Engineer: What surface does the binder cover on our target, a bacterial HIT domain-containing protein?

The target sequence is: MIAVYEGTDFYCDVAIPAPRLLDVVHESDEVLAFHHTRPFWRHHVVVVPKRHIASFTTVTAADEPVVRELLAVVQQVARRAEEKHGEAAVLTNLGRYQDSKHLHVHVHSGPQRESSTITS

The starting binder, a nanobody, is: QVQLVESGGGLVQPGGSLRLSCVASGFSDYESEIYFMGWFRQAPGKEREGLSLILVNKDNRTSYSDSVKGRFTISRDNAKNTVYLQMNSLKPEDTAVYYCVAGVEDEDTNALYWGQGTQVTVSS

Folding the sequences together gives this model.
């Protein structure tokens, strides 16, 4: 089933249509990873499927190939972060913690920035 | 409520120039901050195309799509919450409605705002 997206979403409306405008870490037909435009941590990459999948918990069987590739990219980004910085965390927000209703995975290292908000 | 208003569109001959402006207003709260502004365009029957961003929170770093790099220049007037798009060497393929976009953070939200668009027509 294809979900119809009708909202305003940074990933669907800005990042995915124009990846060349971002600081891209990885791009394929199905997955985009880039340095977060408003980082919450000293080192902060966000990884998203190009297909609109609303949340980690709303993945369907049709999404499985995309989610497999998403996971592979997250692992690659996290491995590089751990190698470079000595630590990495991986998280994806749900419900009220998820400000943008497009599945996104944060891969981050280092201290949280003082004035950050947890969004997008 | 934040509002974006574009201006500067119009009819121009191939090879000509136009300068678009986009003014952001309606900030009622000193904690609201623009963290990026940019330009997209949409020609009839085509998908909206990203042209340029300026990342305010990354020291006004600019980026451009391949289709406009070298011809278009984005710039910003911080004091006026205004972004510009200088468009040189215009081609018929640049005919489109041009939209300003801004990312605005306040205490509760990270919101994306679009302007209503300004028509640019490149024709002999």
């Amino acid at each position: 089933m294809i979900a119809v997206y009708e909202g305003t979403d940074f990933y669907c409306d800005v990042a995915i249509p124009a990846p060349r405008l971002l600081d891209v870490v990885h791009e394929s037909d199905e997955v985009l990873a880039f340095h977060h435009t408003r980082p919450f941590w000293r080192h902060h990459v966000v990884v998203v499927p190009k297909r609109h999948i609303a949340s980690f918990t709303t993945v369907t069987a049709a999404d499985e190939p995309v989610v497999r590739e998403l996971l592979a990219v997250v692992q690659q980004v996290a491995r590089r972060a751990e190698e470079k910085h000595g630590e990495a965390a991986v998280l994806t927000n749900l419900g009220r913690y998820q400000d943008s209703k497009h599945l996104h995975v944060h891969v981050h290292s280092g201290p949280q920035r003082e004035s950050s908000t947890i969004t997008s | 409520q934040v509002q974006l208003v574009e201006s500067g569109g119009g009819l121009v001959q191939p090879g000509g120039s136009l300068r678009l402006s986009c003014v952001a207003s309606g900030f009622s709260d000193y904690e609201s901050e623009i963290y990026f502004m940019g330009w997209f365009r949409q020609a009839p029957g085509k998908e909206r195309e990203g042209l340029s961003l300026i990342l305010v929170n990354k020291d006004n770093r600019t980026s451009y799509s391949d289709s406009v790099k070298g011809r278009f220049t984005i710039s910003r007037d911080n004091a006026k919450n205004t972004v510009y798009l200088q468009m040189n060497s215009l081609k018929p393929e640049d005919t489109a409605v041009y939209y300003c976009v801004a990312g605005v953070e306040d205490e509760d939200t990270n919101a994306l705002y679009w302007g209503q668009g300004t028509q640019v027509t490149v024709s002999s």

Analyst: It covers a hydrophobic patch formed by target F10, V14, A18 and L21, the charged R20 and D23, and a loop carrying H36, T37 and R38. Numbering runs sequentially along each chain, with no antibody scheme. All structures and binding outcomes here are computed predictions, and none is an experimental measurement.

Engineer: Binder Y35, in CDR1, rests against target R38. Does the nanobody bind better with Y35->L?

Analyst: No, predicted binding is far worse, and no reliable binding arrangement emerges. Tyrosine offers arginine an aromatic face and a polar hydroxyl, so leucine may fail by offering nothing to the charge.

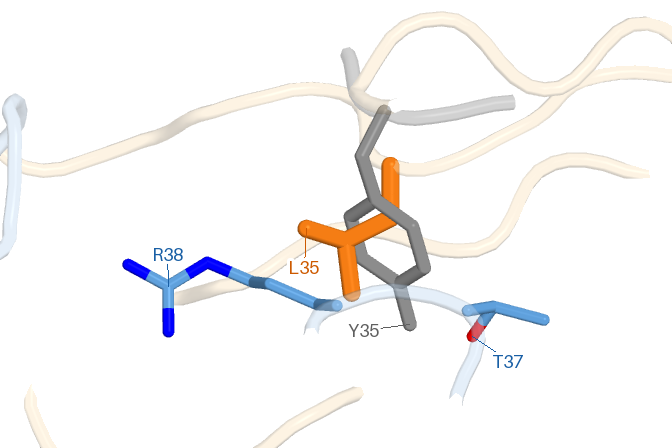
Y35->L near target T37 and R38, with the old side chain gray, the new one orange and target residues blue. Each close-up shows one of several predicted models, with close polar atoms joined by dashes; the text follows the consensus of the predictions, so the two can differ.

Engineer: What happens if that same tyrosine beside target R38 takes the mutation Y35->D?

Analyst: Predicted binding improves, and D35 enters the parent sequence. Aspartate stays against R38 and adds a salt bridge to it. That charge pairing probably outweighs the loss of binder N57's hydrogen bond to the target T37 backbone.

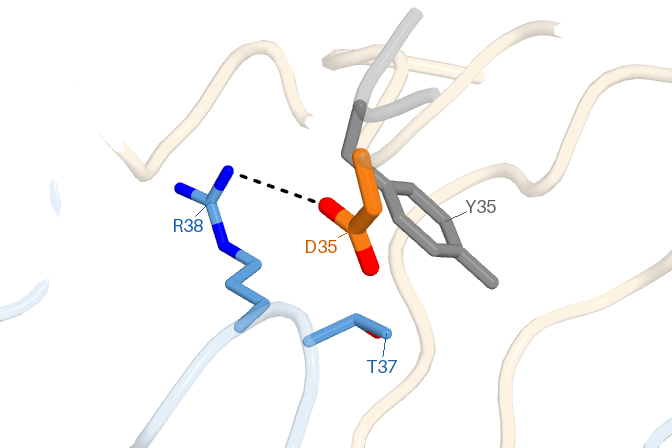
Y35->D near target T37 and R38.

Engineer: Binder K58, in CDR2, forms a salt bridge with target D23, hydrogen-bonds to the H36 backbone and touches T37. Binder L112, in CDR3, contacts target D9, F10 and V14. How does K58->L with L112->V stack up against the parent sequence?

Analyst: Ahead of it in predicted binding, so both are carried forward. L58 lies against target T37 and P39, and V112 against F10. The binder shifts, bringing its F36 and L53 onto target V14 and its N110 onto target D99, while its R61 loses a salt bridge to D23. Better nonpolar packing may repay the lost polar contacts, but neither mutation can be credited alone.

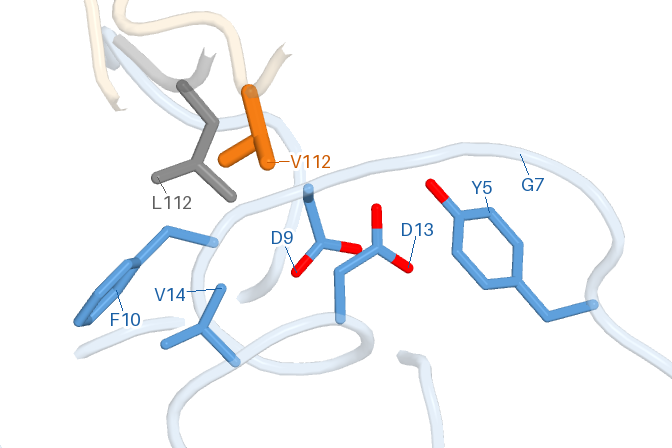
L112->V near target D9, F10, D13 and V14.

Engineer: In the binder's CDR3, G103 has no consistent target contact and T109 only grazes target D99. Is G103->H with T109->G favourable?

Analyst: No, it is predicted to be strongly unfavourable. H103 reaches target F10, while G109 holds no lasting contact. Added bulk at 103 or a looser loop at 109 could be responsible, and this trial cannot separate them.

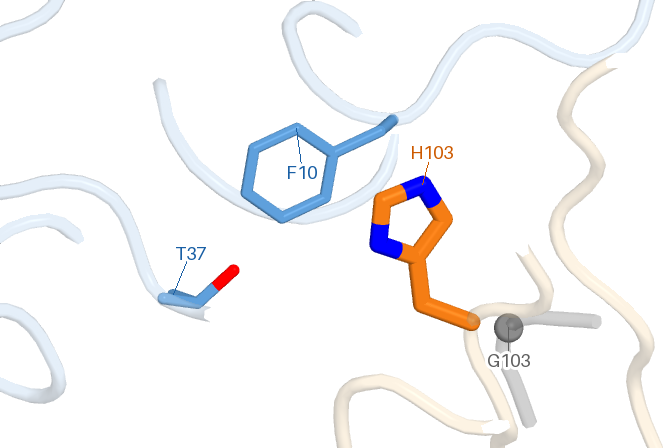
G103->H near target F10 and T37.

Engineer: Binder L53, in CDR2, sits against target V14 and L21. Does L53->V reduce affinity?

Analyst: Yes, predicted affinity falls sharply, and the binder's placement becomes uncertain. Valine is still hydrophobic, but it is shorter and branches nearer the backbone, so it probably cannot span both target residues.

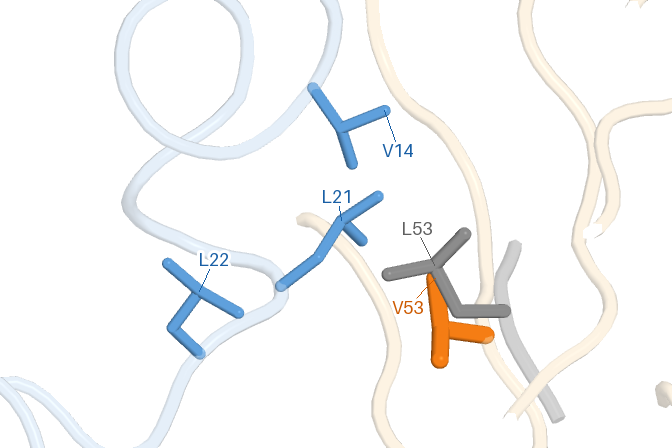
L53->V near target V14, L21 and L22.

Engineer: Binder N110, in CDR3, lies against target D99, and their backbones share a hydrogen bond. Binder V112 touches target F10. Is the effect of N110->Y with V112->W positive, negative or null?

Analyst: Strongly negative in the prediction, with no dependable complex to inspect. Two large rings may crowd CDR3 off the surface, though their separate effects are unresolved.

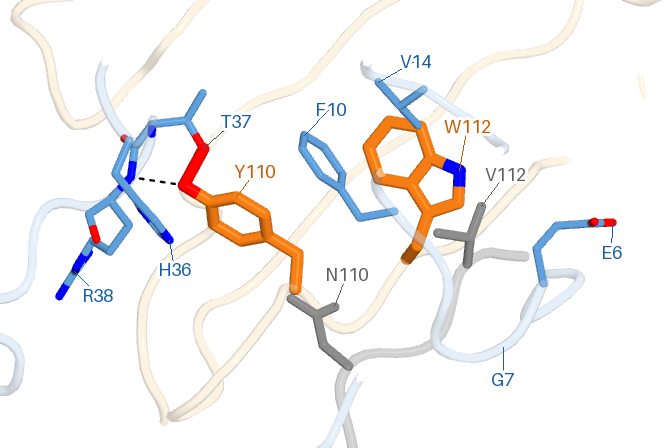
N110->Y and V112->W near target F10, V14, H36, T37 and R38.

Engineer: Does the nanobody bind better with G103->H alone, replacing the glycine that lacks a regular target partner?

Analyst: No, computed binding is far worse even with T109 intact. H103 again meets target F10, and the binder moves. Its N110 gains a hydrogen bond to target D99 and its V112 reaches target V14, but its L53 leaves V14. The histidine likely displaces a better fit, so a new contact need not be a gain.

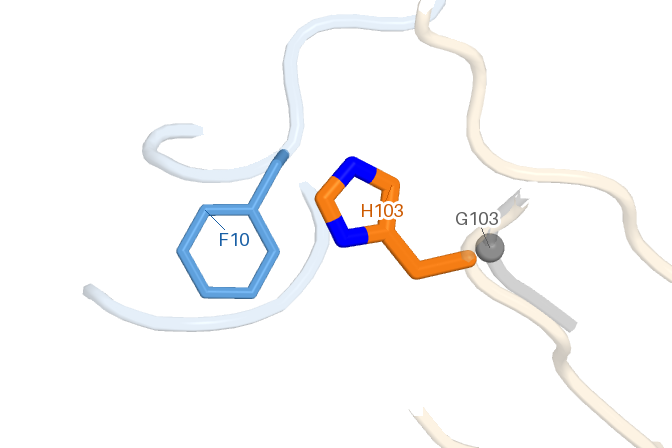
G103->H near target F10.

Engineer: What happens with N110->S, where the binder's asparagine has both packing and a backbone hydrogen bond with target D99?

Analyst: Predicted binding is roughly unchanged, and the parent sequence keeps N110. Serine loses the packing but preserves the bond between backbones, which suggests that the asparagine side chain adds little.

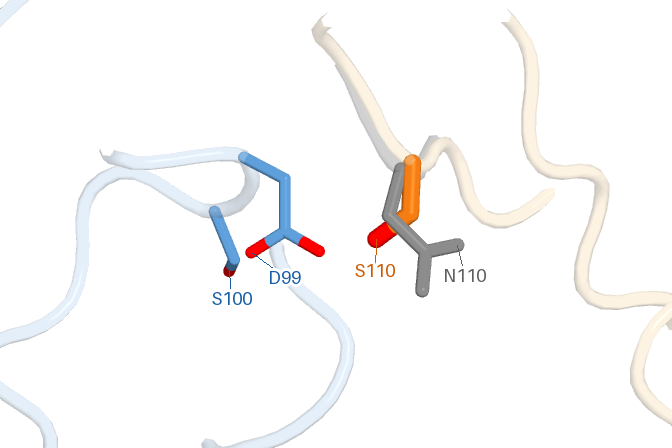
N110->S near target D99 and S100.

Engineer: Binder D108, in CDR3, just brushes target D99. How does D108->W compare with the parent sequence?

Analyst: Roughly level in modelled binding, so it is not kept. Tryptophan settles against target R96, but that contact may be too peripheral and exposed to help.

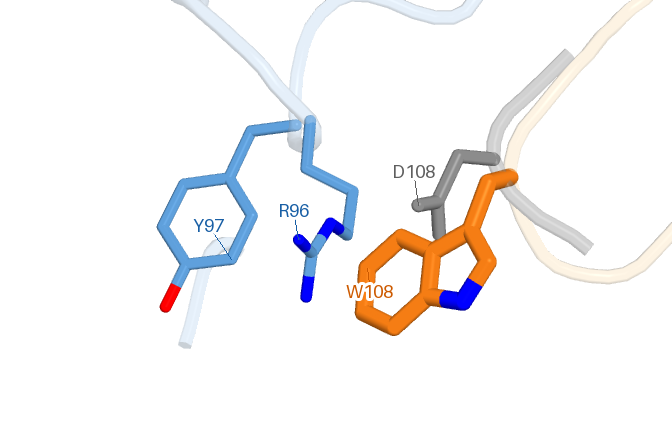
D108->W near target R96 and Y97.

Engineer: Binder R61, in CDR2, now has only marginal contact with target D23. Is R61->K a favourable change?

Analyst: It is predicted to be neutral, and R61 stays. Lysine makes equally faint contact with D23. With the charge preserved and the salt bridge already gone, there is probably little to lose.

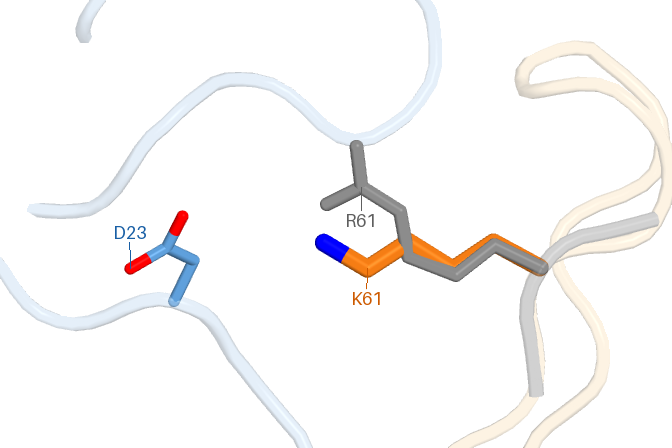
R61->K near target D23.

Engineer: Does V112->Y, at the binder valine touching target F10, reduce affinity?

Analyst: Yes, expected affinity drops steeply, and the binder finds no convincing position. Leucine and valine are both accommodated here, whereas tyrosine and the pair containing tryptophan fare badly. The space beside F10 seems too tight for a large ring.

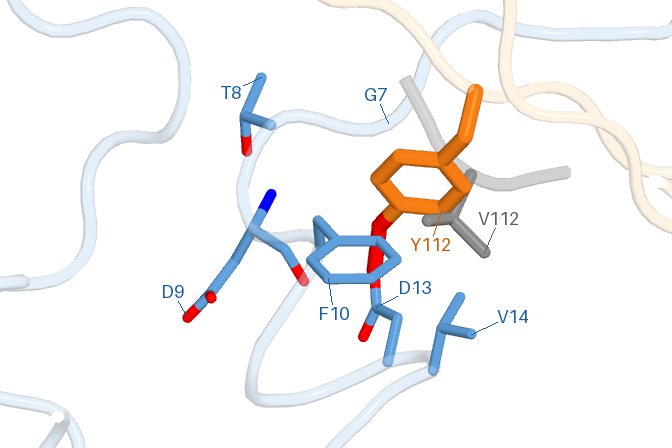
V112->Y near target D9, F10, D13 and V14.

Engineer: Binder E105, in CDR3, lies against target R38 and forms a salt bridge with it, but sits near the like-charged target D99, which binder D108 skims. Is E105->N with D108->E positive, negative or null?

Analyst: Essentially null for predicted affinity, so neither is adopted. N105 contacts target F10, and E108 still only skims D99. The binder repositions so that its D106 forms a salt bridge with R38, while its N110 hydrogen-bonds to the target F10 backbone and touches S100. The substitute salt bridge and reduced repulsion may offset what is lost.

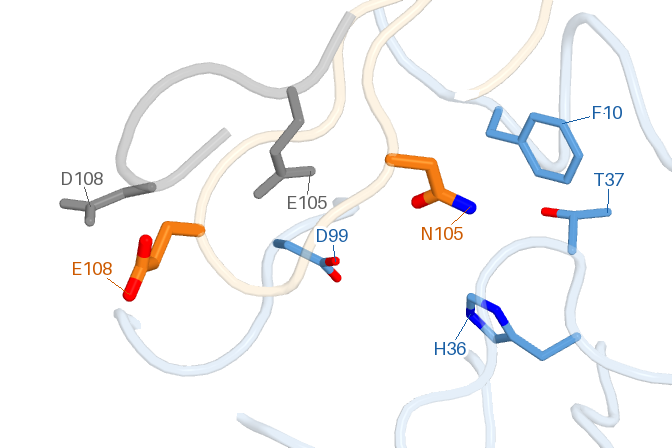
E105->N and D108->E near target F10, H36, T37 and D99, with the old binder overlaid on the new pose.

Engineer: Binder L55, in CDR2, leans on target T37. Does the nanobody bind better with L55->I?

Analyst: No, predicted binding is worse. Isoleucine still touches T37, so the contacts don't explain the loss. Its different branching may fit less comfortably.

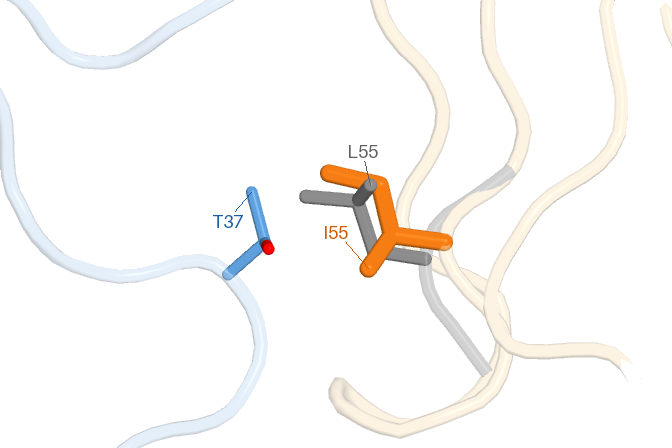
L55->I near target T37.

Engineer: Binder F36, in CDR1, covers target F10 and V14, while binder L55 meets target T37. What happens if we combine F36->A and L55->F?

Analyst: Modelled binding gets much weaker, and the arrangement is too uncertain to assign contacts. Alanine may leave a gap over the hydrophobic patch, and phenylalanine may crowd T37. Either or both could be responsible.

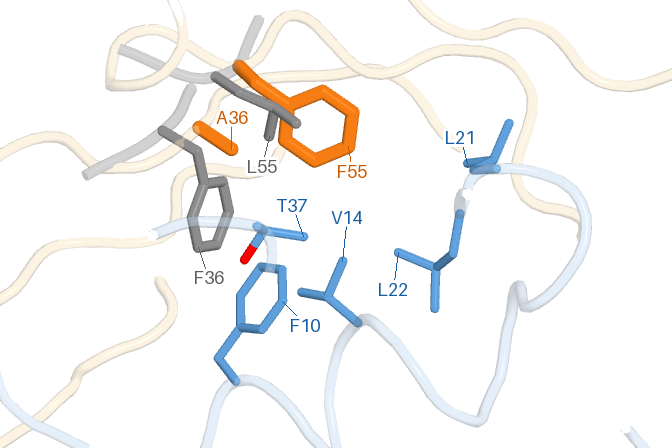
F36->A and L55->F near target F10, V14, L21 and T37.

Engineer: How does L55->Q, replacing that same leucine on target T37, stack up against the parent sequence?

Analyst: Far behind it in predicted binding, without a trustworthy docked structure. Glutamine probably puts a polar amide where a nonpolar side chain fits, with no good hydrogen bond in return.

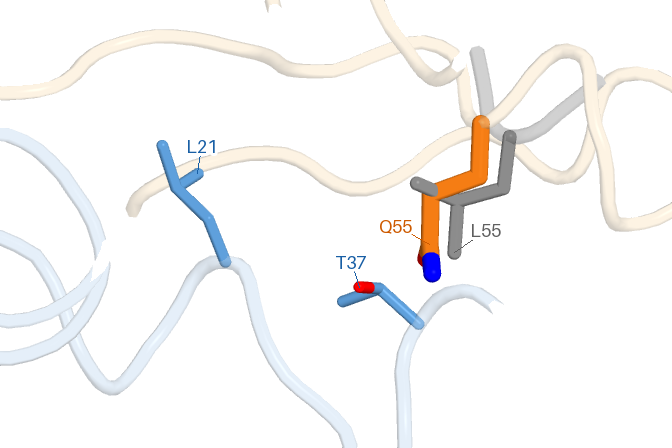
L55->Q near target L21 and T37.

Engineer: Binder L55 and L58 both touch target T37, and L58 also reaches P39. Is L55->N with L58->N favourable?

Analyst: No, the prediction is strongly unfavourable, and no clear binding mode appears. Shorter, polar side chains likely strip nonpolar cover from this target loop. Since position 55 is sensitive by itself, the share due to L58->N is unknown.

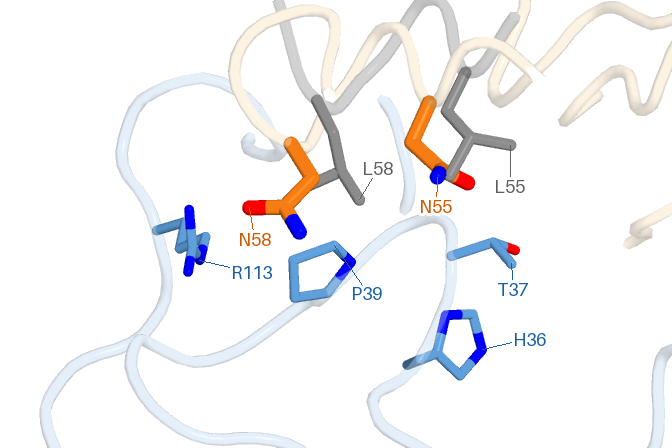
L55->N and L58->N near target H36, T37 and P39.

Engineer: Which design is best overall?

Analyst: The one carrying Y35->D, K58->L and L112->V. It is predicted to bind far better than the start, with moderate confidence in its modelled interface.

Its sequence is: QVQLVESGGGLVQPGGSLRLSCVASGFSDYESEIDFMGWFRQAPGKEREGLSLILVNLDNRTSYSDSVKGRFTISRDNAKNTVYLQMNSLKPEDTAVYYCVAGVEDEDTNAVYWGQGTQVTVSS

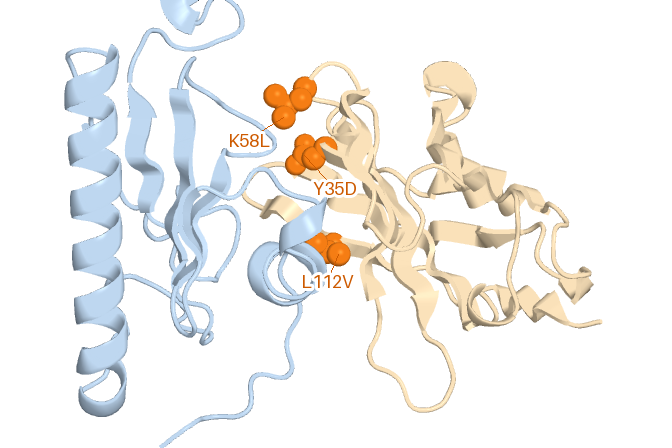
The whole final complex, with the target pale blue, the binder pale orange and the side chains from Y35->D, K58->L and L112->V as orange spheres.

Engineer: What does this target want from a binder?

Analyst: The predictions favor acidic partners for target R38, supplied by binder E33, D35 and E105, with the clearest evidence for D35. They also favor closely fitted nonpolar side chains: binder L53 across target V14 and L21, L55 on T37, and a modest aliphatic residue at 112 beside F10. Binder F36 over F10 and V14, and L58 over T37 and P39, fit that pattern, though neither is changed alone. The binder's framework adds contacts that no mutation probes, with F40 on target V14 and A18, S63 on L21, D66 paired with R20, and W114 on D13.

Binder positions 61, 108 and 110 tolerate the substitutions tried, as does 105 when another acid takes over at R38. The predictions favor keeping 103 small, and avoiding leucine at 35, a shorter side chain at 53, polar or differently branched residues at 55, and large aromatic rings at 112.